# Swapping residues in a minibinder for a GCN5-like N-acetyltransferase

The target is a GCN5-like N-acetyltransferase from Pseudomonas.

Target sequence: MAECILMRKALPLAYAPVHWPPGIELRPWNAGRAQAVLALLLSVQQLEAGTQVVSWLQQLAHDAEFDPRLCRLAYDQHGLVGFAMGWTSSFIRHLVVRTDARQQGLGTALLHDLLNVYRYRDEGFVDLTLLADNTDALRLYAKAGMIEVRRYTP

Starting binder: MIKLIKSEERLFRYMKRELKLFKFDFGRKPSEDEVLEIFNEAKPYLPERIAKQYDKEEVLKVFGV

All structures and binding effects here are computed rather than measured.

## Glu8 to Met, Arg49 to Met

Does binding rise after swapping the binder's Glu8 and Arg49 to Met?

Prediction: No, it falls sharply. Originally, Glu8 forms a salt bridge with target Arg150 and rests against Tyr152, while Arg49 grazes target Pro154. The variant cannot be placed reliably on the target. Losing the charge pair is a plausible cause, though neither swap is tested alone.

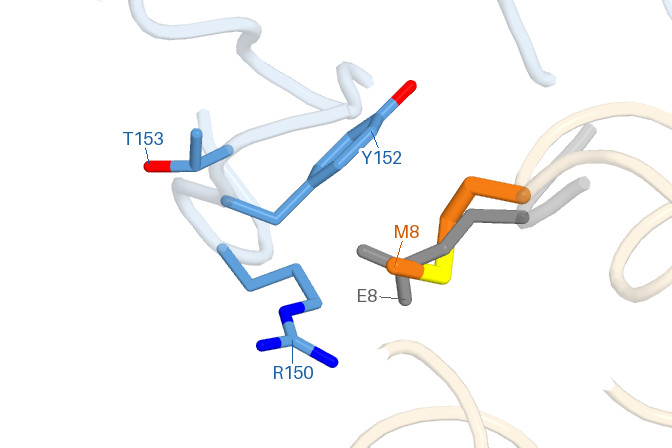
Glu8 to Met, with the old side chain gray, the new one orange and target Arg150, Tyr152 and Thr153 blue. Dashes in these pictures mark polar contacts in a single prediction; some don't hold up in repeat predictions, and the text doesn't count them.

## Ser7 to Thr, Gly64 to Leu

Do Ser7 to Thr and Gly64 to Leu make the starting design a better or a worse binder?

Prediction: Neither; it stays comparable. Both positions lie in binder loops and make no lasting target contact before or after. The swaps are not kept.

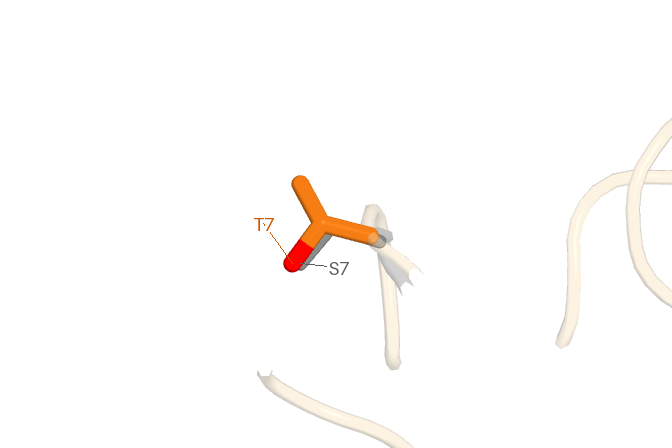
Ser7 to Thr, with no target residue close enough to draw.

## Ile50 to Val, Gln53 to Lys

What are Ile50 to Val and Gln53 to Lys, in the binder's third helix, likely to do to binding?

Prediction: Likely diminish it greatly. Gln53's hydrogen bond to target Arg150 disappears and the binder shifts. Lysine's positive charge may be unwelcome near arginine. Position 50 has no steady target contact either way, but its swap could also contribute.

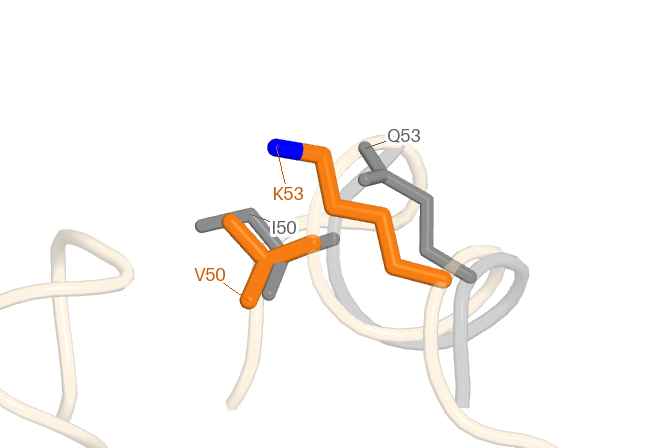
Gln53 to Lys and Ile50 to Val, with the old binder overlaid on the new pose.

## Gln53 to Tyr

Does binding rise after swapping the binder's Gln53 to Tyr?

Prediction: No, it falls. Tyrosine only brushes target Arg150, where glutamine makes a hydrogen bond, and binder Arg13 stops packing against target Glu65. The rigid ring may be unable to position its hydroxyl for the same bond.

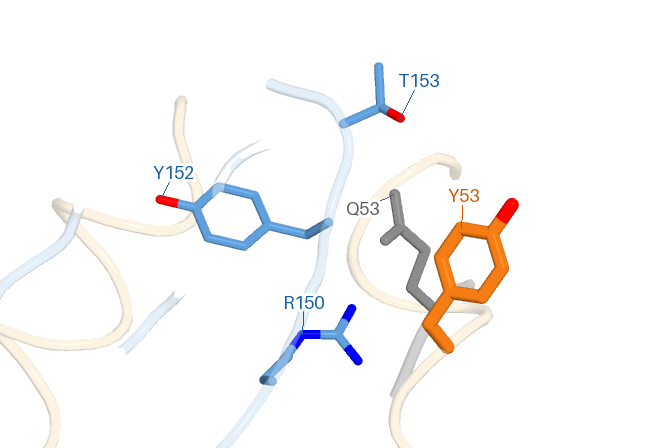
Gln53 to Tyr beside target Arg150, Tyr152 and Thr153.

## Glu58 to Gln

Does Glu58 to Gln, in the fourth helix, make a better or a worse binder?

Prediction: A worse binder. Glu58 lies against target Arg150 and forms a salt bridge with it, whereas glutamine hardly reaches it. Since the two side chains are nearly the same shape, the negative charge is probably what matters.

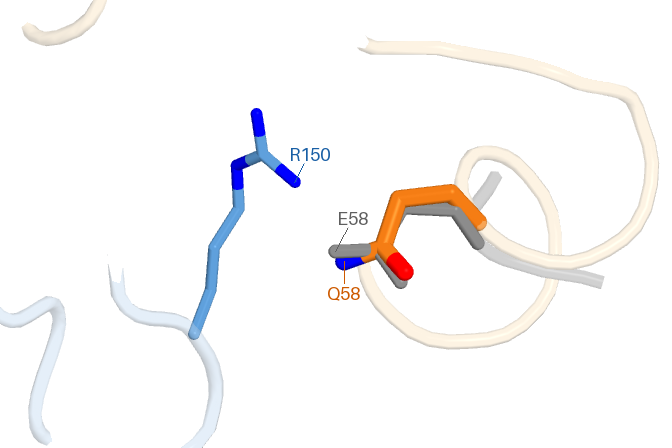
Glu58 to Gln beside target Arg150.

## Arg10 to Lys, Val62 to Phe

How are the binder swaps Arg10 to Lys and Val62 to Phe likely to affect binding?

Prediction: They likely diminish it greatly. Arg10, in the first helix, pairs with target Asp63. Val62, in the fourth, sits against target Arg150 while its backbone hydrogen-bonds to target Arg8. The variant yields no trustworthy pose. Lysine keeps the charge, so crowding by phenylalanine is a reasonable but unconfirmed guess.

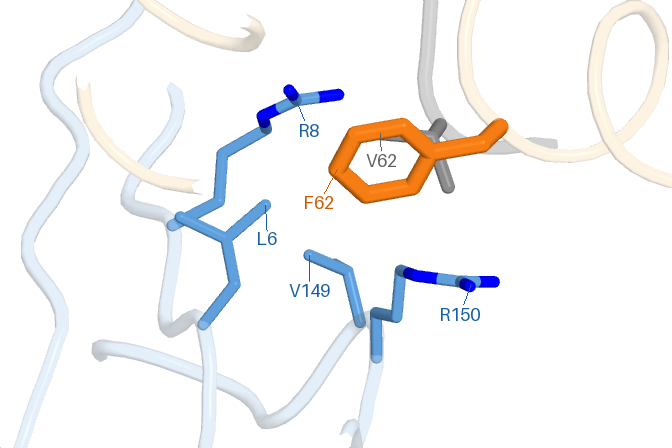
Val62 to Phe among target Leu6, Arg8, Val149 and Arg150.

## Phe12 to Val, Asp33 to Glu

Does binding rise after swapping the binder's Phe12 to Val and Asp33 to Glu?

Prediction: Yes, it rises, making this the best design so far. In the first helix, Phe12 touches target Leu6, Phe91, Thr129, Arg150 and Tyr152. Valine keeps Leu6 and Phe91 and adds Asp127. Binder Glu9 gains bonds to target Trp87 and Arg93, and binder Lys16 to the backbone of target Phe125, although Gln53 loses its side-chain bond to target Arg150.

The smaller residue may let the helix settle more favorably against the target's strands. Position 33, in the second helix, stays off the interface, but its effect is not isolated.

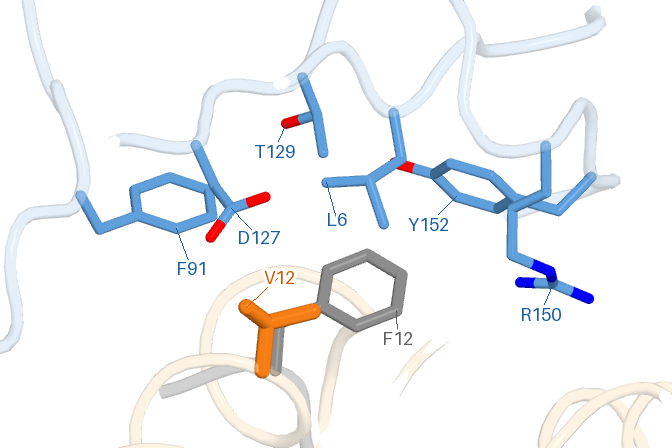
Phe12 to Val among target Leu6, Phe91, Asp127, Thr129, Arg150 and Tyr152.

## Gln53 to Gly

Does Gln53 to Gly turn this new design into a better or a worse binder?

Prediction: A worse binder. Gln53 now rests on target Thr153 and hydrogen-bonds to its backbone, while its own backbone bonds to target Arg150. Glycine holds none of these contacts, and the binder sits differently. Glycine's flexibility may also loosen the helix.

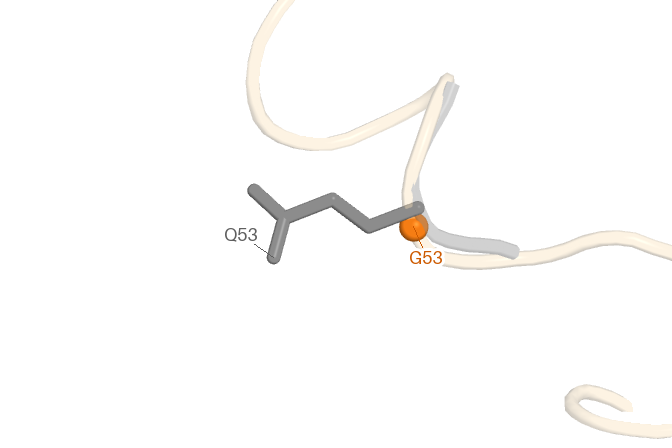
Gln53 to Gly, with the old binder overlaid on the new pose.

## Glu9 to Asn

What is Glu9 to Asn, in the binder's first helix, likely to do to binding?

Prediction: Likely diminish it. Glutamate hydrogen-bonds to the target's Trp87, lies against Phe91 and forms a salt bridge with Arg93. Asparagine loses all of this, probably because it is shorter and neutral, and the pose changes.

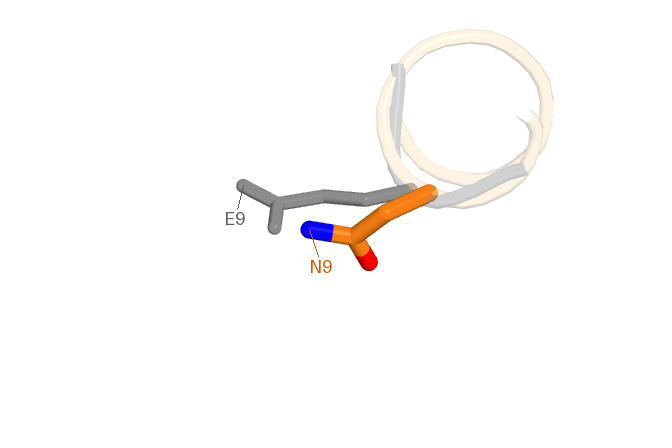
Glu9 to Asn, with the old binder overlaid on the new pose.

## Arg10 to Glu, Phe24 to Lys

Does binding rise after Arg10 to Glu and Phe24 to Lys, both in the binder's first helix?

Prediction: Yes, it rises, and both swaps are carried forward. Arg10's salt bridge with target Asp63 is lost, so it appears dispensable. Neither Glu10 nor either residue at position 24 steadily touches the target, leaving the gain unexplained by contacts.

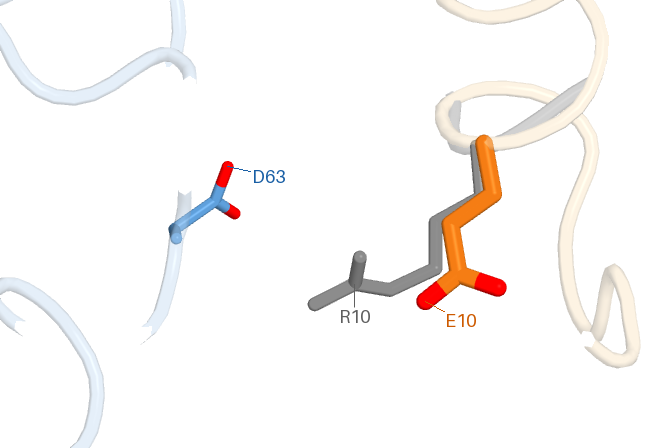
Arg10 to Glu near target Asp63.

## Val12 to Tyr, Arg13 to Met

Do Val12 to Tyr and Arg13 to Met, in the first helix, make a better or a worse binder?

Prediction: A much worse binder. Tyrosine keeps valine's partners and adds a hydrogen bond to target Asp127. Methionine still touches target Glu65 and Trp87 but loses arginine's salt bridges to Asp63 and Glu65. Binder Glu9 also loses its bond to target Trp87. Lost charge pairing, added bulk at position 12, or both could be responsible.

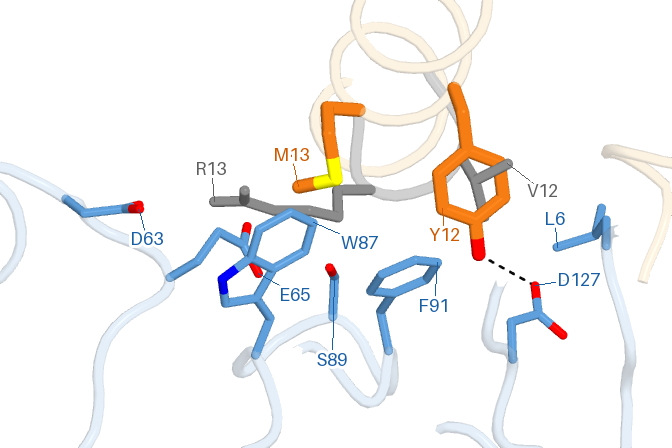
Val12 to Tyr and Arg13 to Met among target Leu6, Asp63, Glu65, Trp87, Phe91 and Asp127.

## Glu9 to Trp

What is swapping the binder's Glu9 to Trp likely to do to binding?

Prediction: Likely diminish it. Tryptophan lies against target Trp87, Phe91 and Arg93, but without glutamate's hydrogen bond or salt bridge. Together with the asparagine variant, this suggests that the site favors an acid of sufficient reach over extra packing.

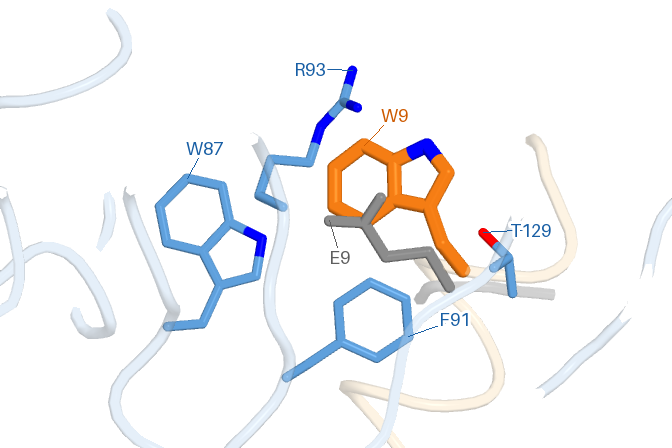
Glu9 to Trp among target Trp87, Phe91, Arg93 and Thr129.

## Leu4 to Lys

Does binding rise after Leu4 to Lys, in the binder's opening loop?

Prediction: Yes, it rises, and Lys4 joins the best design so far. Neither side chain has a lasting target partner, so contacts do not explain the improvement.

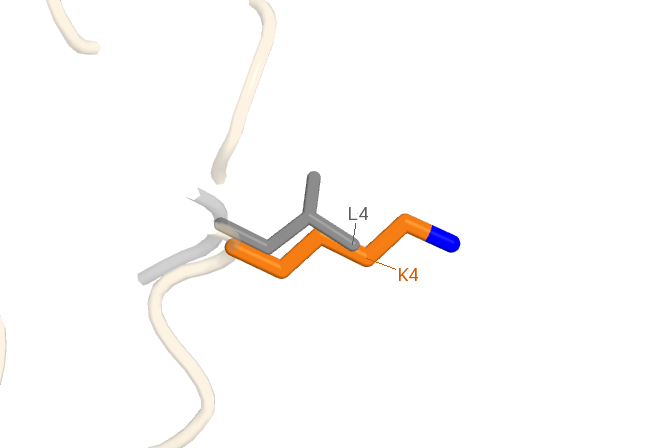
Leu4 to Lys, with no target residue close enough to draw.

## Glu9 to Lys, Arg13 to Lys

Do Glu9 to Lys and Arg13 to Lys make a better or a worse binder?

Prediction: A much worse binder. Lys9 puts a positive charge beside target Arg93, probably turning attraction into repulsion. Lys13 keeps the salt bridge to target Asp63 but loses the one to Glu65, perhaps because its single amine spans less than arginine's broad tip. Either swap could drive the drop.

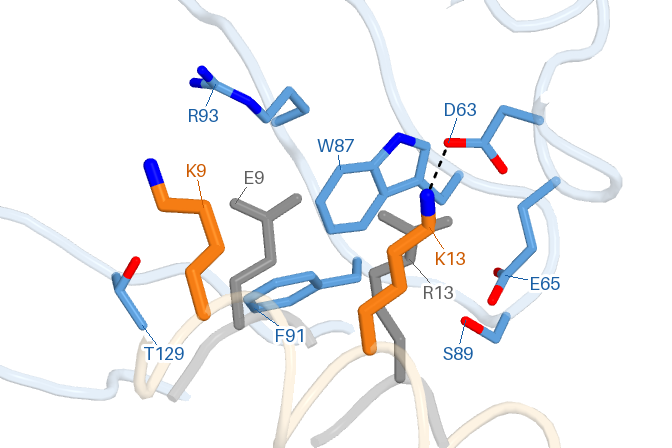
Glu9 to Lys and Arg13 to Lys among target Asp63, Glu65, Trp87, Phe91 and Arg93.

## Lys16 to Gln

What is Lys16 to Gln, in the binder's first helix, likely to do to binding?

Prediction: Likely diminish it greatly. Lysine forms a salt bridge with target Asp127 and hydrogen-bonds to the backbones of target Ser89, Ser90 and Phe125. Glutamine retains only packing against Phe125. An acid surrounded by backbone oxygens appears to suit a charged amine far better than a neutral amide.

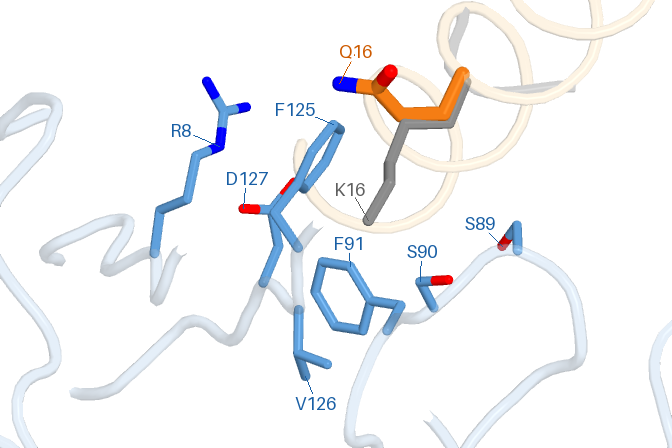
Lys16 to Gln among target Ser89, Ser90, Phe125 and Asp127.

## Glu8 to Pro, Lys20 to Ala

Does binding rise after Glu8 to Pro and Lys20 to Ala, in the binder's first helix?

Prediction: No, it falls sharply. Proline touches target Tyr152 and Pro154 but loses the salt bridge to Arg150, while alanine loses Lys20's bridge to target Glu123. Binder Glu9's bridge to target Arg93 also breaks. The missing charge pairs probably matter, and proline may distort the helix, but the swaps' effects cannot be separated.

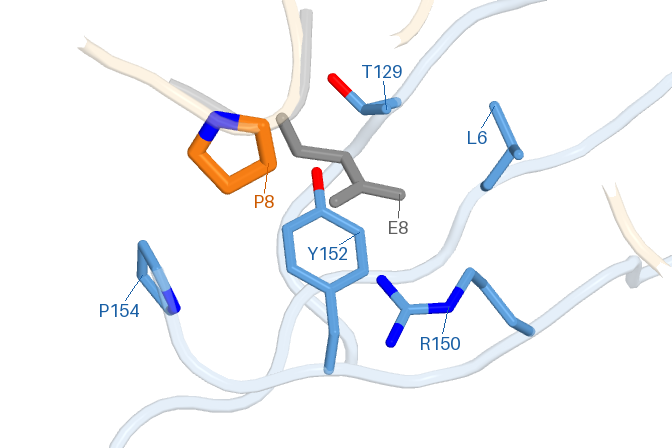
Glu8 to Pro near target Arg150, Tyr152 and Pro154.

## Arg13 to Lys, Glu58 to Tyr

Do Arg13 to Lys and Glu58 to Tyr make a better or a worse binder?

Prediction: A much worse binder. Beforehand, Arg13 pairs with target Asp63 and Glu65, and Glu58 with target Arg150. The variant's placement is too uncertain to show new contacts. The drop fits the earlier cost of neutralizing Glu58, although Lys13 may contribute.

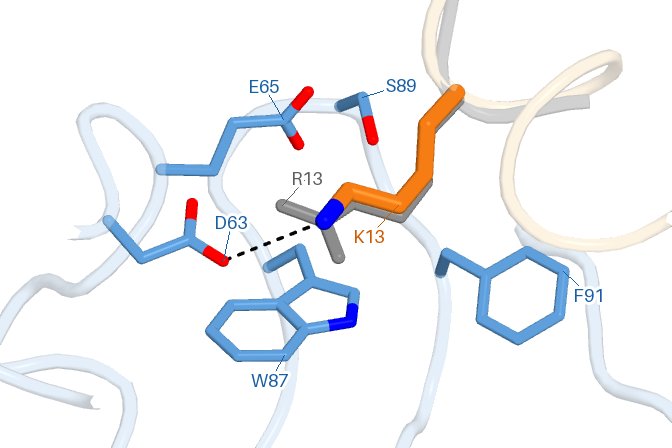
Arg13 to Lys among target Asp63, Glu65, Trp87, Ser89 and Phe91.

## What this target wants from a binder

The overall best design carries Leu4 to Lys, Arg10 to Glu, Phe12 to Val, Phe24 to Lys and Asp33 to Glu. It is predicted to bind far better than the starting design, and its interface is modelled with confidence.

Final binder: MIKKIKSEEELVRYMKRELKLFKKDFGRKPSEEEVLEIFNEAKPYLPERIAKQYDKEEVLKVFGV

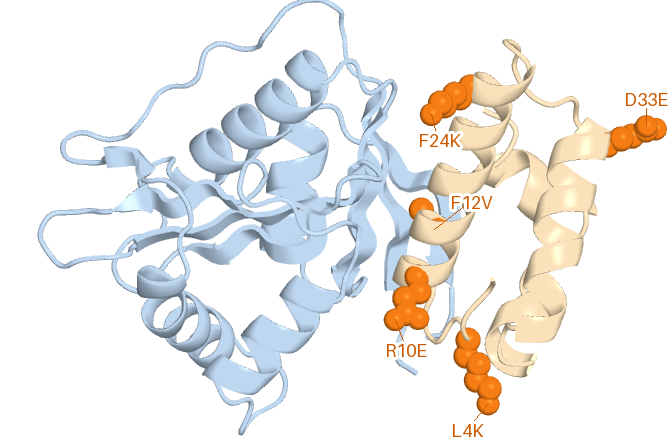
The final complex, with the target pale blue, the binder pale orange and the changed side chains as orange spheres.

The predictions favor a first helix whose charges complement the target's. Lys16, reaching target Asp127 and the nearby backbone, has the strongest support from a single swap. Glu9, facing target Trp87 and Arg93, is preferred to both a shorter amide and a large aromatic. Paired swaps suggest, less firmly, keeping Arg13 for target Asp63 and Glu65, Glu8 for target Arg150, Lys20 for target Glu123, and a small hydrophobic residue at position 12 against target Leu6 and Phe91.

Around target Arg150 and Thr153, the predictions favor an acid at binder position 58 and glutamine at 53. Binder Arg17, Tyr54, Lys61, Val62 and Val65 also make modelled contacts, but none is tested alone.

The predictions argue against neutralizing the key charges, placing a positive residue beside target Arg93, or trading polar bonds for aromatic bulk. They also suggest that not every salt bridge is needed, as with binder Arg10, and that a position away from the interface, such as 4, can still improve a design.